Student: The target is cold shock protein CspA from Alphaproteobacteria: MAAGTVKWFNAQKGFGFIQPEDGSADAFVHISAVEQAGQQTLSEGQAVTYDLERGRNGKSSAVNLKIG

The starting binder is an antibody Fv: VH: QVQLQQPGAELVKPGASVKLSCKASGYGFFIFNFNWVKQRPGQGLEWIGNIFAFDGDTHYNEKFKNKATLTVDTSSSTAYMQLSSLTSDDSAVYYCANDTLYDDYWGQGTLVTVSA VL: DIVMTQAAPSVPVTPGESVSISCRSSKSLKDSNGKDQLYWFLQRPGQSPQLLIYRASNRASGVPDRFSGSGSGTAFTLRISRVEAEDVGVYYCLQAIEVPQTFGAGTKLELK

Computed backbone of the complex, before any changes:
Amino acid sequence: MAAGTVKWFNAQKGFGFIQPEDGSADAFVHISAVEQAGQQTLSEGQAVTYDLERGRNGKSSAVNLKIG
Amino acid sequence: QVQLQQPGAELVKPGASVKLSCKASGYGFFIFNFNWVKQRPGQGLEWIGNIFAFDGDTHYNEKFKNKATLTVDTSSSTAYMQLSSLTSDDSAVYYCANDTLYDDYWGQGTLVTVSA
Amino acid sequence: DIVMTQAAPSVPVTPGESVSISCRSSKSLKDSNGKDQLYWFLQRPGQSPQLLIYRASNRASGVPDRFSGSGSGTAFTLRISRVEAEDVGVYYCLQAIEVPQTFGAGTKLELK
Repeated sequence: MAAGTVKWFNAQKGFGFIQPEDGSADAFVHISAVEQAGQQTLSEGQAVTYDLERGRNGKSSAVNLKIG
Repeated sequence: QVQLQQPGAELVKPGASVKLSCKASGYGFFIFNFNWVKQRPGQGLEWIGNIFAFDGDTHYNEKFKNKATLTVDTSSSTAYMQLSSLTSDDSAVYYCANDTLYDDYWGQGTLVTVSA
Repeated sequence: DIVMTQAAPSVPVTPGESVSISCRSSKSLKDSNGKDQLYWFLQRPGQSPQLLIYRASNRASGVPDRFSGSGSGTAFTLRISRVEAEDVGVYYCLQAIEVPQTFGAGTKLELK
């Protein structure tokens, strides 16, 4: 479980980034993870907690989002 | 709601090249990881490679590194696989498939027939 | 390359039976997060493959709960409870822990 702040999210493009509070590299977030959290989009500056999960392409993305 | 459209068939001559298309609709094209999979008649599935549309990051099965070239065109939301120096061993159905975190979307496949 | 072995090339079944399909890998499929990068697909006759199970045990969207995946590391099982006629087809496992990704040879589920 990691914590961070939404850097930006574009619902039309279907992705965005979360800035981790620990200063590590920005976390990619796919719109499907946002929809799984019951949201249609994310807003810059929102505090979120999340897990990192490796996809089939070997890249990690944010999942199990919780806002606030 | 994600759909991948592939042409149904391509008839080509030995030694030629063919460029197979995979047009995506639905979510934004940049989030898709496009896989290409070969299936000879009556045979199993063989992974050719993938390309991530966001940054063009590409990985190949070494068996296909001199056979297949994967590209994307973001302006047309289309992934491509070019097959070169075709032989009868290349006759197969070629699928494009897109994975998301939770699901897959597959095209219907393109039957490539290499015949003199 | 990681070799994926599905020992049974076919399994005959009567509708209503439960069956298990096994898949073994020549190397551990666990990623650095402890998740198994093992995927199950069904290819029905004349159709494209369909994802059933991702990361060993999670059902993909729209997949009935009579399909379940289990196992870890190098040994994995797909279980189909109360087989229906629509479940006929070839089941493939896929590893996605390293390049090249590799499929098993498939297990054909056939009605008796």

What does the site look like?

Tutor: The target presents an aromatic patch (Phe15, Phe17, Phe28, His30), a helix carrying Ser32, Ala33 and Gln36, and a charged stretch with Glu53, Arg54, Arg56 and Lys59. Binder residues are marked HC or LC for heavy or light chain, unmarked ones are the target's, and numbering is sequential along each chain. All structures and binding changes here are computed, with no measurement to confirm them.

Student: What happens with HC Phe52Met, Phe54Tyr, Leu101Ile and Asp104Gly?

Tutor: Predicted binding is reduced, so the starting design remains our reference, the best so far. The variant cannot be placed reliably. Removing the HC Asp104 salt bridge to target Arg56, or the HC Phe52 ring against Lys59, may be responsible.

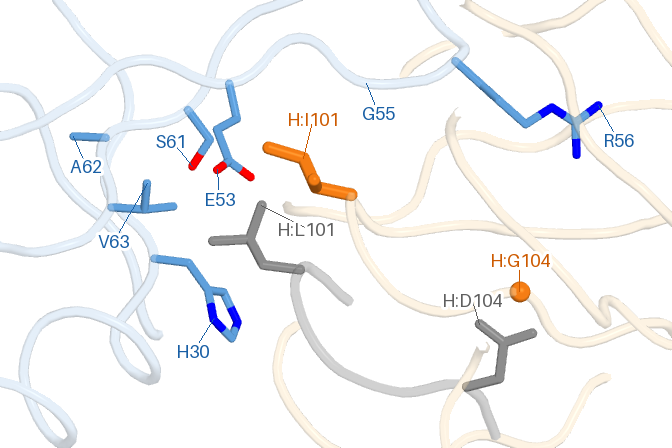
HC Leu101Ile and Asp104Gly near target His30, Arg56 and Val63, with old side chains gray, new ones orange and target residues blue. Here and below, any dashes link polar atoms that lie close in one sampled model; the text goes by what most predictions agree on, which may be fewer bonds.

Student: And HC Phe30Leu, Thr100Asp and Leu101Ile?

Tutor: This variant ranks better and becomes the reference. All three positions previously only grazed the target. Now HC Leu30 rests on Phe15, HC Asp100 hydrogen-bonds to Ser32, and the branched HC Ile101 fits against His30 and Val63. Any of these could contribute.

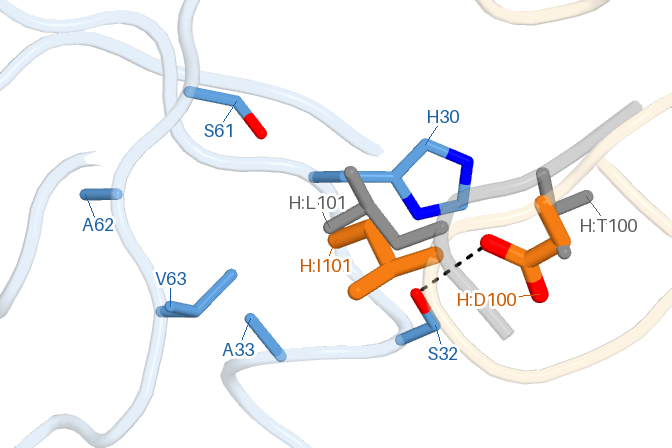
HC Leu101Ile and Thr100Asp beside target His30, Ser32 and Val63.

Student: What about HC Asp100Ser and Tyr102Gly with LC Ala96Gly?

Tutor: It ranks far worse. The Ser32 hydrogen bond goes, no ring remains against the target helix, and LC Gly96 only skims Arg54 and Arg56. The binder shifts, plausibly because glycines remove packing and loosen the loops.

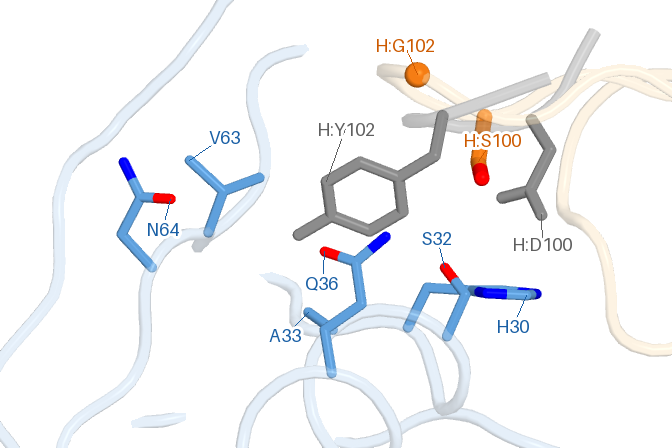
HC Tyr102Gly and Asp100Ser near target Ser32, Ala33 and Gln36.

Student: HC Phe54Tyr and Ile101Trp, plus LC Asp31Tyr and Tyr39Gly?

Tutor: By the model, it is far less likely to bind. With no reliable structure, I can only infer that tryptophan crowds the space by target His30 and Val63, or that Arg56 misses the LC Tyr39 ring.

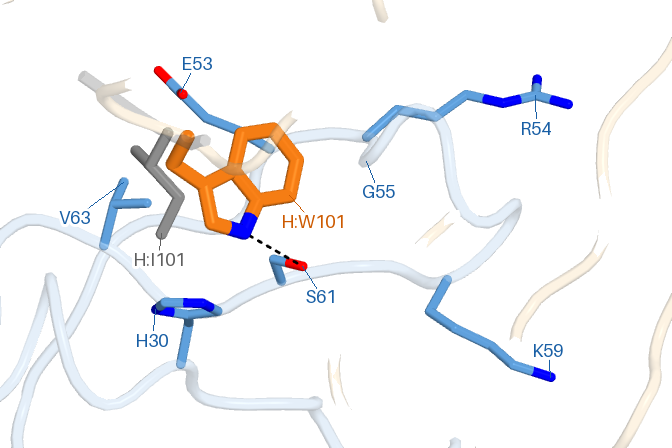
HC Ile101Trp among target His30, Ser61 and Val63.

Student: How do HC Gly56Arg and Tyr102Phe fare with LC Ser32Glu and Ile97Glu?

Tutor: Predicted binding is improved, and all four carry forward. Both glutamates gain salt bridges to target Arg54, a sensible match for its positive charge. HC Phe102 keeps the helix contacts and adds Val63, while HC Arg56 finds no steady partner. The gain comes despite losing the Ser32 hydrogen bond.

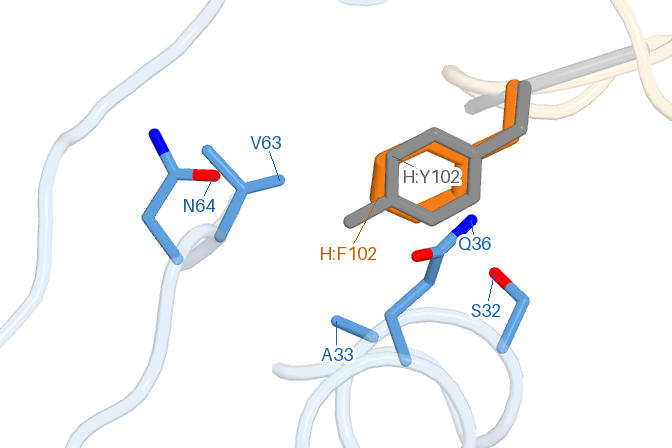
HC Tyr102Phe with target Ser32, Ala33, Gln36 and Val63.

Student: What of HC Ile31Tyr, Asp100Glu and Ile101Tyr?

Tutor: The predicted effect is strongly negative. HC Tyr31 trades target Gly14 and His30 for Lys13, while HC Glu100 stays on His30. HC Tyr101 even gains a hydrogen bond to the Lys59 backbone, so the contacts explain little. The larger side chains may fit poorly.

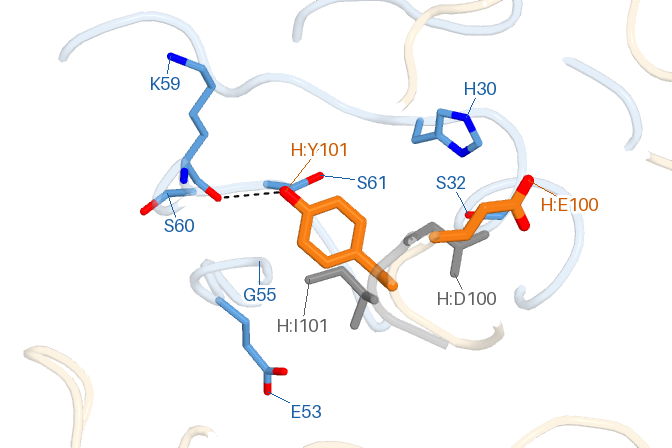
HC Ile101Tyr and Asp100Glu near target His30, Lys59 and Ser61.

Student: And HC Gly28Tyr, Phe34Tyr, Phe54Tyr and Asp104Glu?

Tutor: Together they are predicted to strengthen binding, giving a new reference. Where glycine offered almost nothing, HC Tyr28 covers target Gln12, Lys13, Gly14 and Ile31 and hydrogen-bonds to the Ala11 backbone. HC Tyr54 extends from Phe15 to Phe17 and Phe28. HC Glu104 keeps the Arg56 salt bridge, and HC Tyr34 makes no lasting contact. The added ring packing probably helps.

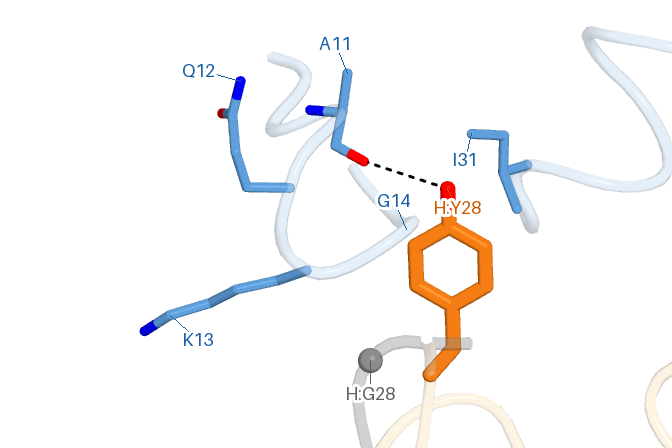
HC Gly28Tyr beside target Ala11, Gln12, Lys13, Gly14 and Ile31.

Student: What follows from HC Tyr54Glu, Asp55Lys and Glu104Leu with LC Lys35Tyr?

Tutor: Predicted binding is greatly reduced. No dependable pose emerges, but these substitutions remove the salt-bridge partners of target Lys59, Arg56 and Glu53, and replace a ring on the aromatic patch with a charge.

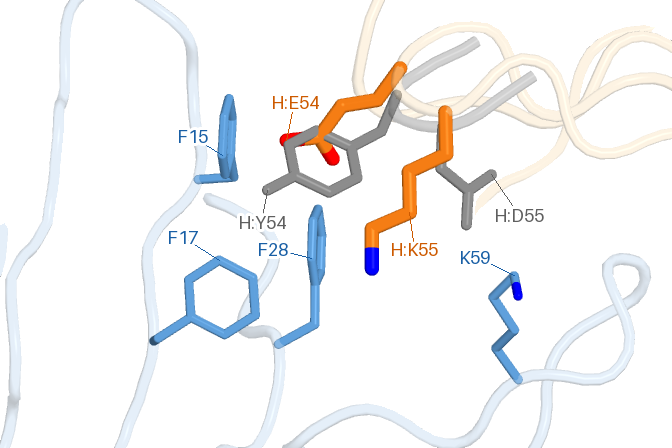
HC Tyr54Glu and Asp55Lys, overlaid on the reference pose, with target Phe15, Phe17, Phe28 and Lys59.

Student: HC Tyr28Phe, Ile31Leu and Phe102Leu, with LC Leu94Ser?

Tutor: That ranks far worse. Lacking the hydroxyl, HC Phe28 keeps its packing but loses the Ala11 bond. HC Leu31 moves off target Gly14 and Phe15, HC Leu102 gives up Ala33 and Val63, and LC Ser94 hardly reaches Arg56. Small losses may add up.

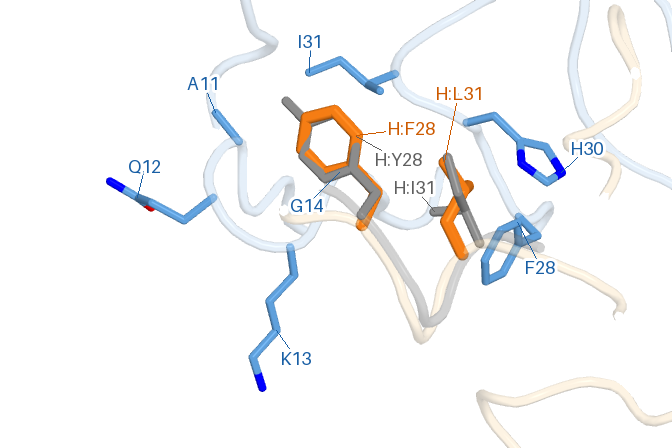
HC Tyr28Phe and Ile31Leu near target Ala11, Gly14, Phe28 and His30.

Student: How about HC Asn35Arg and Phe102Ile with LC Leu94Tyr and Ala96Phe?

Tutor: They are predicted to weaken binding sharply. HC Asn35 hydrogen-bonds to target Arg56, whereas arginine sets a like charge beside it. The other new residues all make contact, so repulsion is a likely cause, perhaps with crowding from two new rings around Arg56.

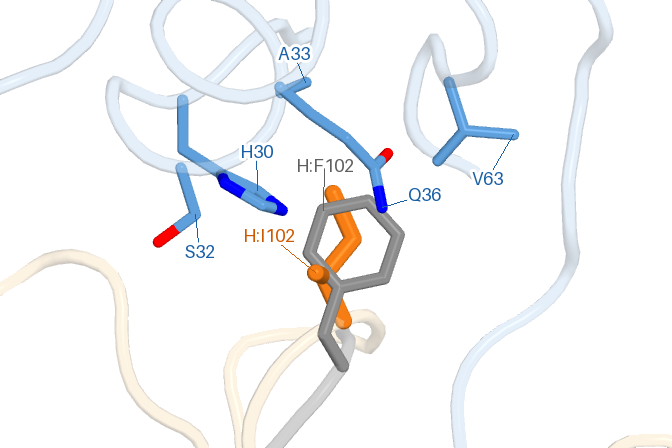
HC Phe102Ile with target His30, Ser32, Gln36 and Val63.

Student: And HC Asn33Gln, Tyr54Val and Glu104Asp with LC Glu32Trp?

Tutor: The model makes this much less likely to bind. HC Val54 scarcely reaches the aromatic patch, and LC Trp32 forfeits a salt bridge to target Arg54. These are the likelier causes, since the other two substitutions preserve their contacts.

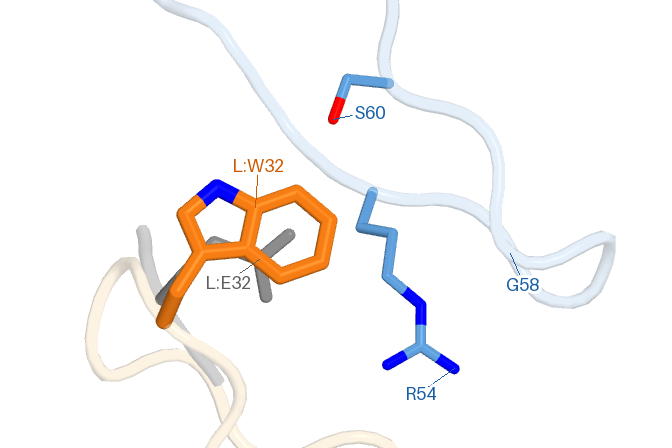
LC Glu32Trp near target Arg54 and Ser60.

Student: What do HC Ile31Val, Asp99Val and Asp100Pro do with LC Ala96Ser?

Tutor: Their predicted effect is large and negative. All four new residues touch the target, but proline drops the Ser32 hydrogen bond, and HC Val99 removes an acid beside Arg56. Bonds to the Ala11 and Arg56 backbones also vanish, suggesting that packing cannot make up for the polar losses.

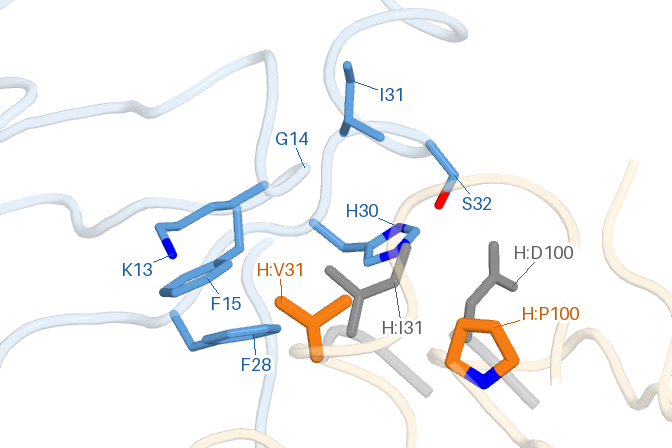
HC Ile31Val and Asp100Pro with target Phe15, Phe28, His30 and Ser32.

Student: HC Ile31Ala and Phe102Leu, plus LC Asp31Phe?

Tutor: It ranks worse. HC Ala31 loses target Gly14 and the backbone hydrogen bond to His30, and HC Leu102 again misses Ala33 and Val63. LC Phe31 settles against Arg54, apparently without compensating.

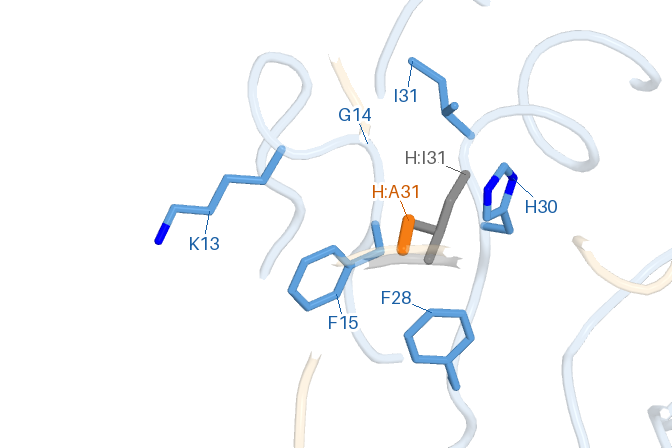
HC Ile31Ala beside target Gly14, Phe15 and His30.

Student: What about HC Asn50His and Asp57Leu with LC Tyr54Pro?

Tutor: Predicted binding is reduced. HC His50 swaps a bond to the target Arg56 backbone for contact with Asn57. HC Leu57 still touches Lys59 but cannot pair with its charge. The framework proline might disturb neighboring LC Arg55, which loses contacts.

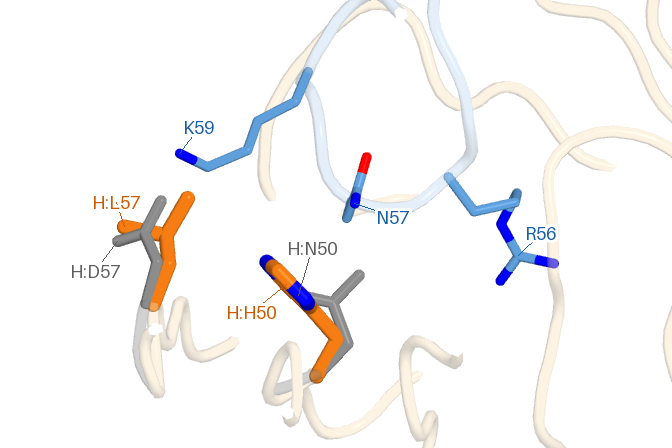
HC Asp57Leu and Asn50His near target Arg56, Asn57 and Lys59.

Student: And HC Leu30Glu, Asp55Asn and Asp100Glu with LC Glu32Ile?

Tutor: This variant ranks far worse. HC Glu30 gains a salt bridge to target Lys13 and HC Glu100 keeps the Ser32 bond, but the other substitutions each break a bridge, to Lys59 and Arg54. Those pairings may matter more.

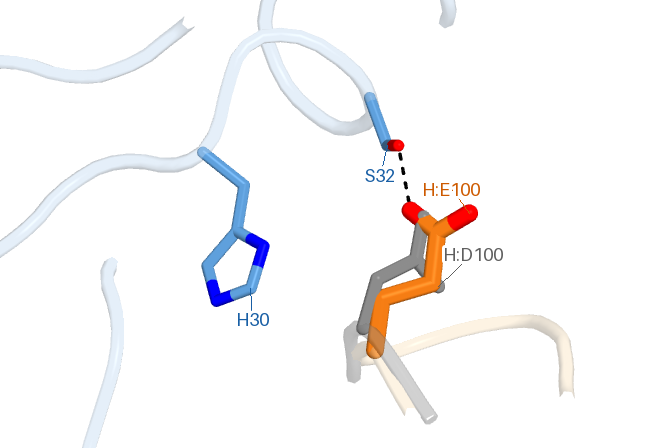
HC Asp100Glu beside target His30 and Ser32.

Student: What happens with HC Phe102Ala and LC Asp31Glu, Ala96Val and Glu97Gln?

Tutor: The set is predicted to weaken binding greatly. HC Ala102 no longer reaches the target helix, and LC Gln97 lets go of Arg54. LC Glu31 forms its own bridge to Arg54 and LC Val96 meets Arg56, seemingly too little in return.

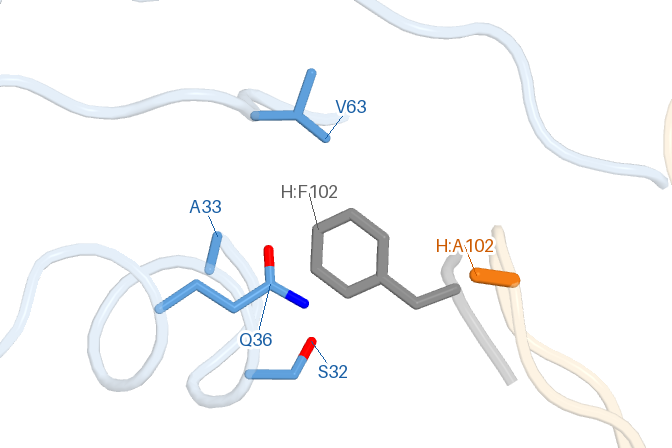
HC Phe102Ala with target Ser32, Ala33, Gln36 and Val63.

Student: Which design is best overall?

Tutor: The reference carrying HC Gly28Tyr, Phe30Leu, Phe34Tyr, Phe54Tyr, Gly56Arg, Thr100Asp, Leu101Ile, Tyr102Phe and Asp104Glu, with LC Ser32Glu and Ile97Glu. It ranks far better than the start and has a confidently predicted interface: VH: QVQLQQPGAELVKPGASVKLSCKASGYYFLIFNYNWVKQRPGQGLEWIGNIFAYDRDTHYNEKFKNKATLTVDTSSSTAYMQLSSLTSDDSAVYYCANDDIFDEYWGQGTLVTVSA VL: DIVMTQAAPSVPVTPGESVSISCRSSKSLKDENGKDQLYWFLQRPGQSPQLLIYRASNRASGVPDRFSGSGSGTAFTLRISRVEAEDVGVYYCLQAEEVPQTFGAGTKLELK

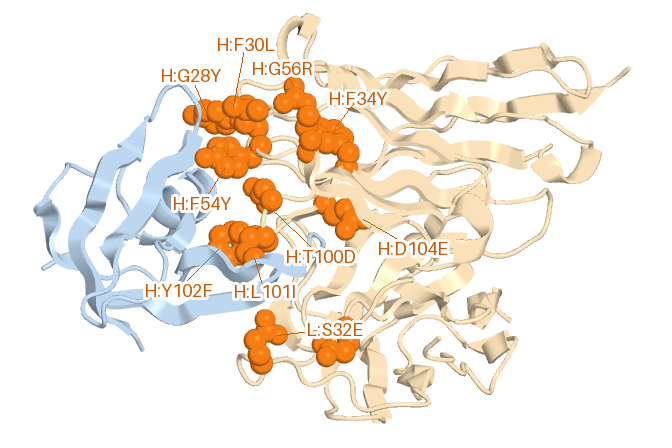
The whole final complex, target pale blue and binder pale orange, with side chains that differ from the start as orange spheres.

Student: So what does this target want from a binder?

Tutor: The substitutions come in groups, so individual roles are inferred. For packing, the predictions favor tyrosine at HC 28, whose hydroxyl can reach the target backbone, tyrosine at HC 54 over the aromatic patch, and phenylalanine at HC 102 between the helix and Val63. Alongside these rings they favor medium aliphatic side chains: HC Leu30, Ile31 and Ile101. HC Asp100 offers a hydrogen bond to Ser32.

Along the charged stretch they favor opposite charges: acids at LC 32 and 97 for target Arg54, at HC 104 for Arg56 and at HC 55 and 57 for Lys59, with LC Lys35 and LC Arg55 facing Glu53. Target Arg56 is also held by hydrogen bonds from HC Asn35 and HC Asn50, and by packing from LC Tyr39 and LC Leu94.

They disfavor variants that shrink the interface rings, put large aromatics at HC 31 or 101, strip away salt bridges, or place a positive charge beside target Arg56.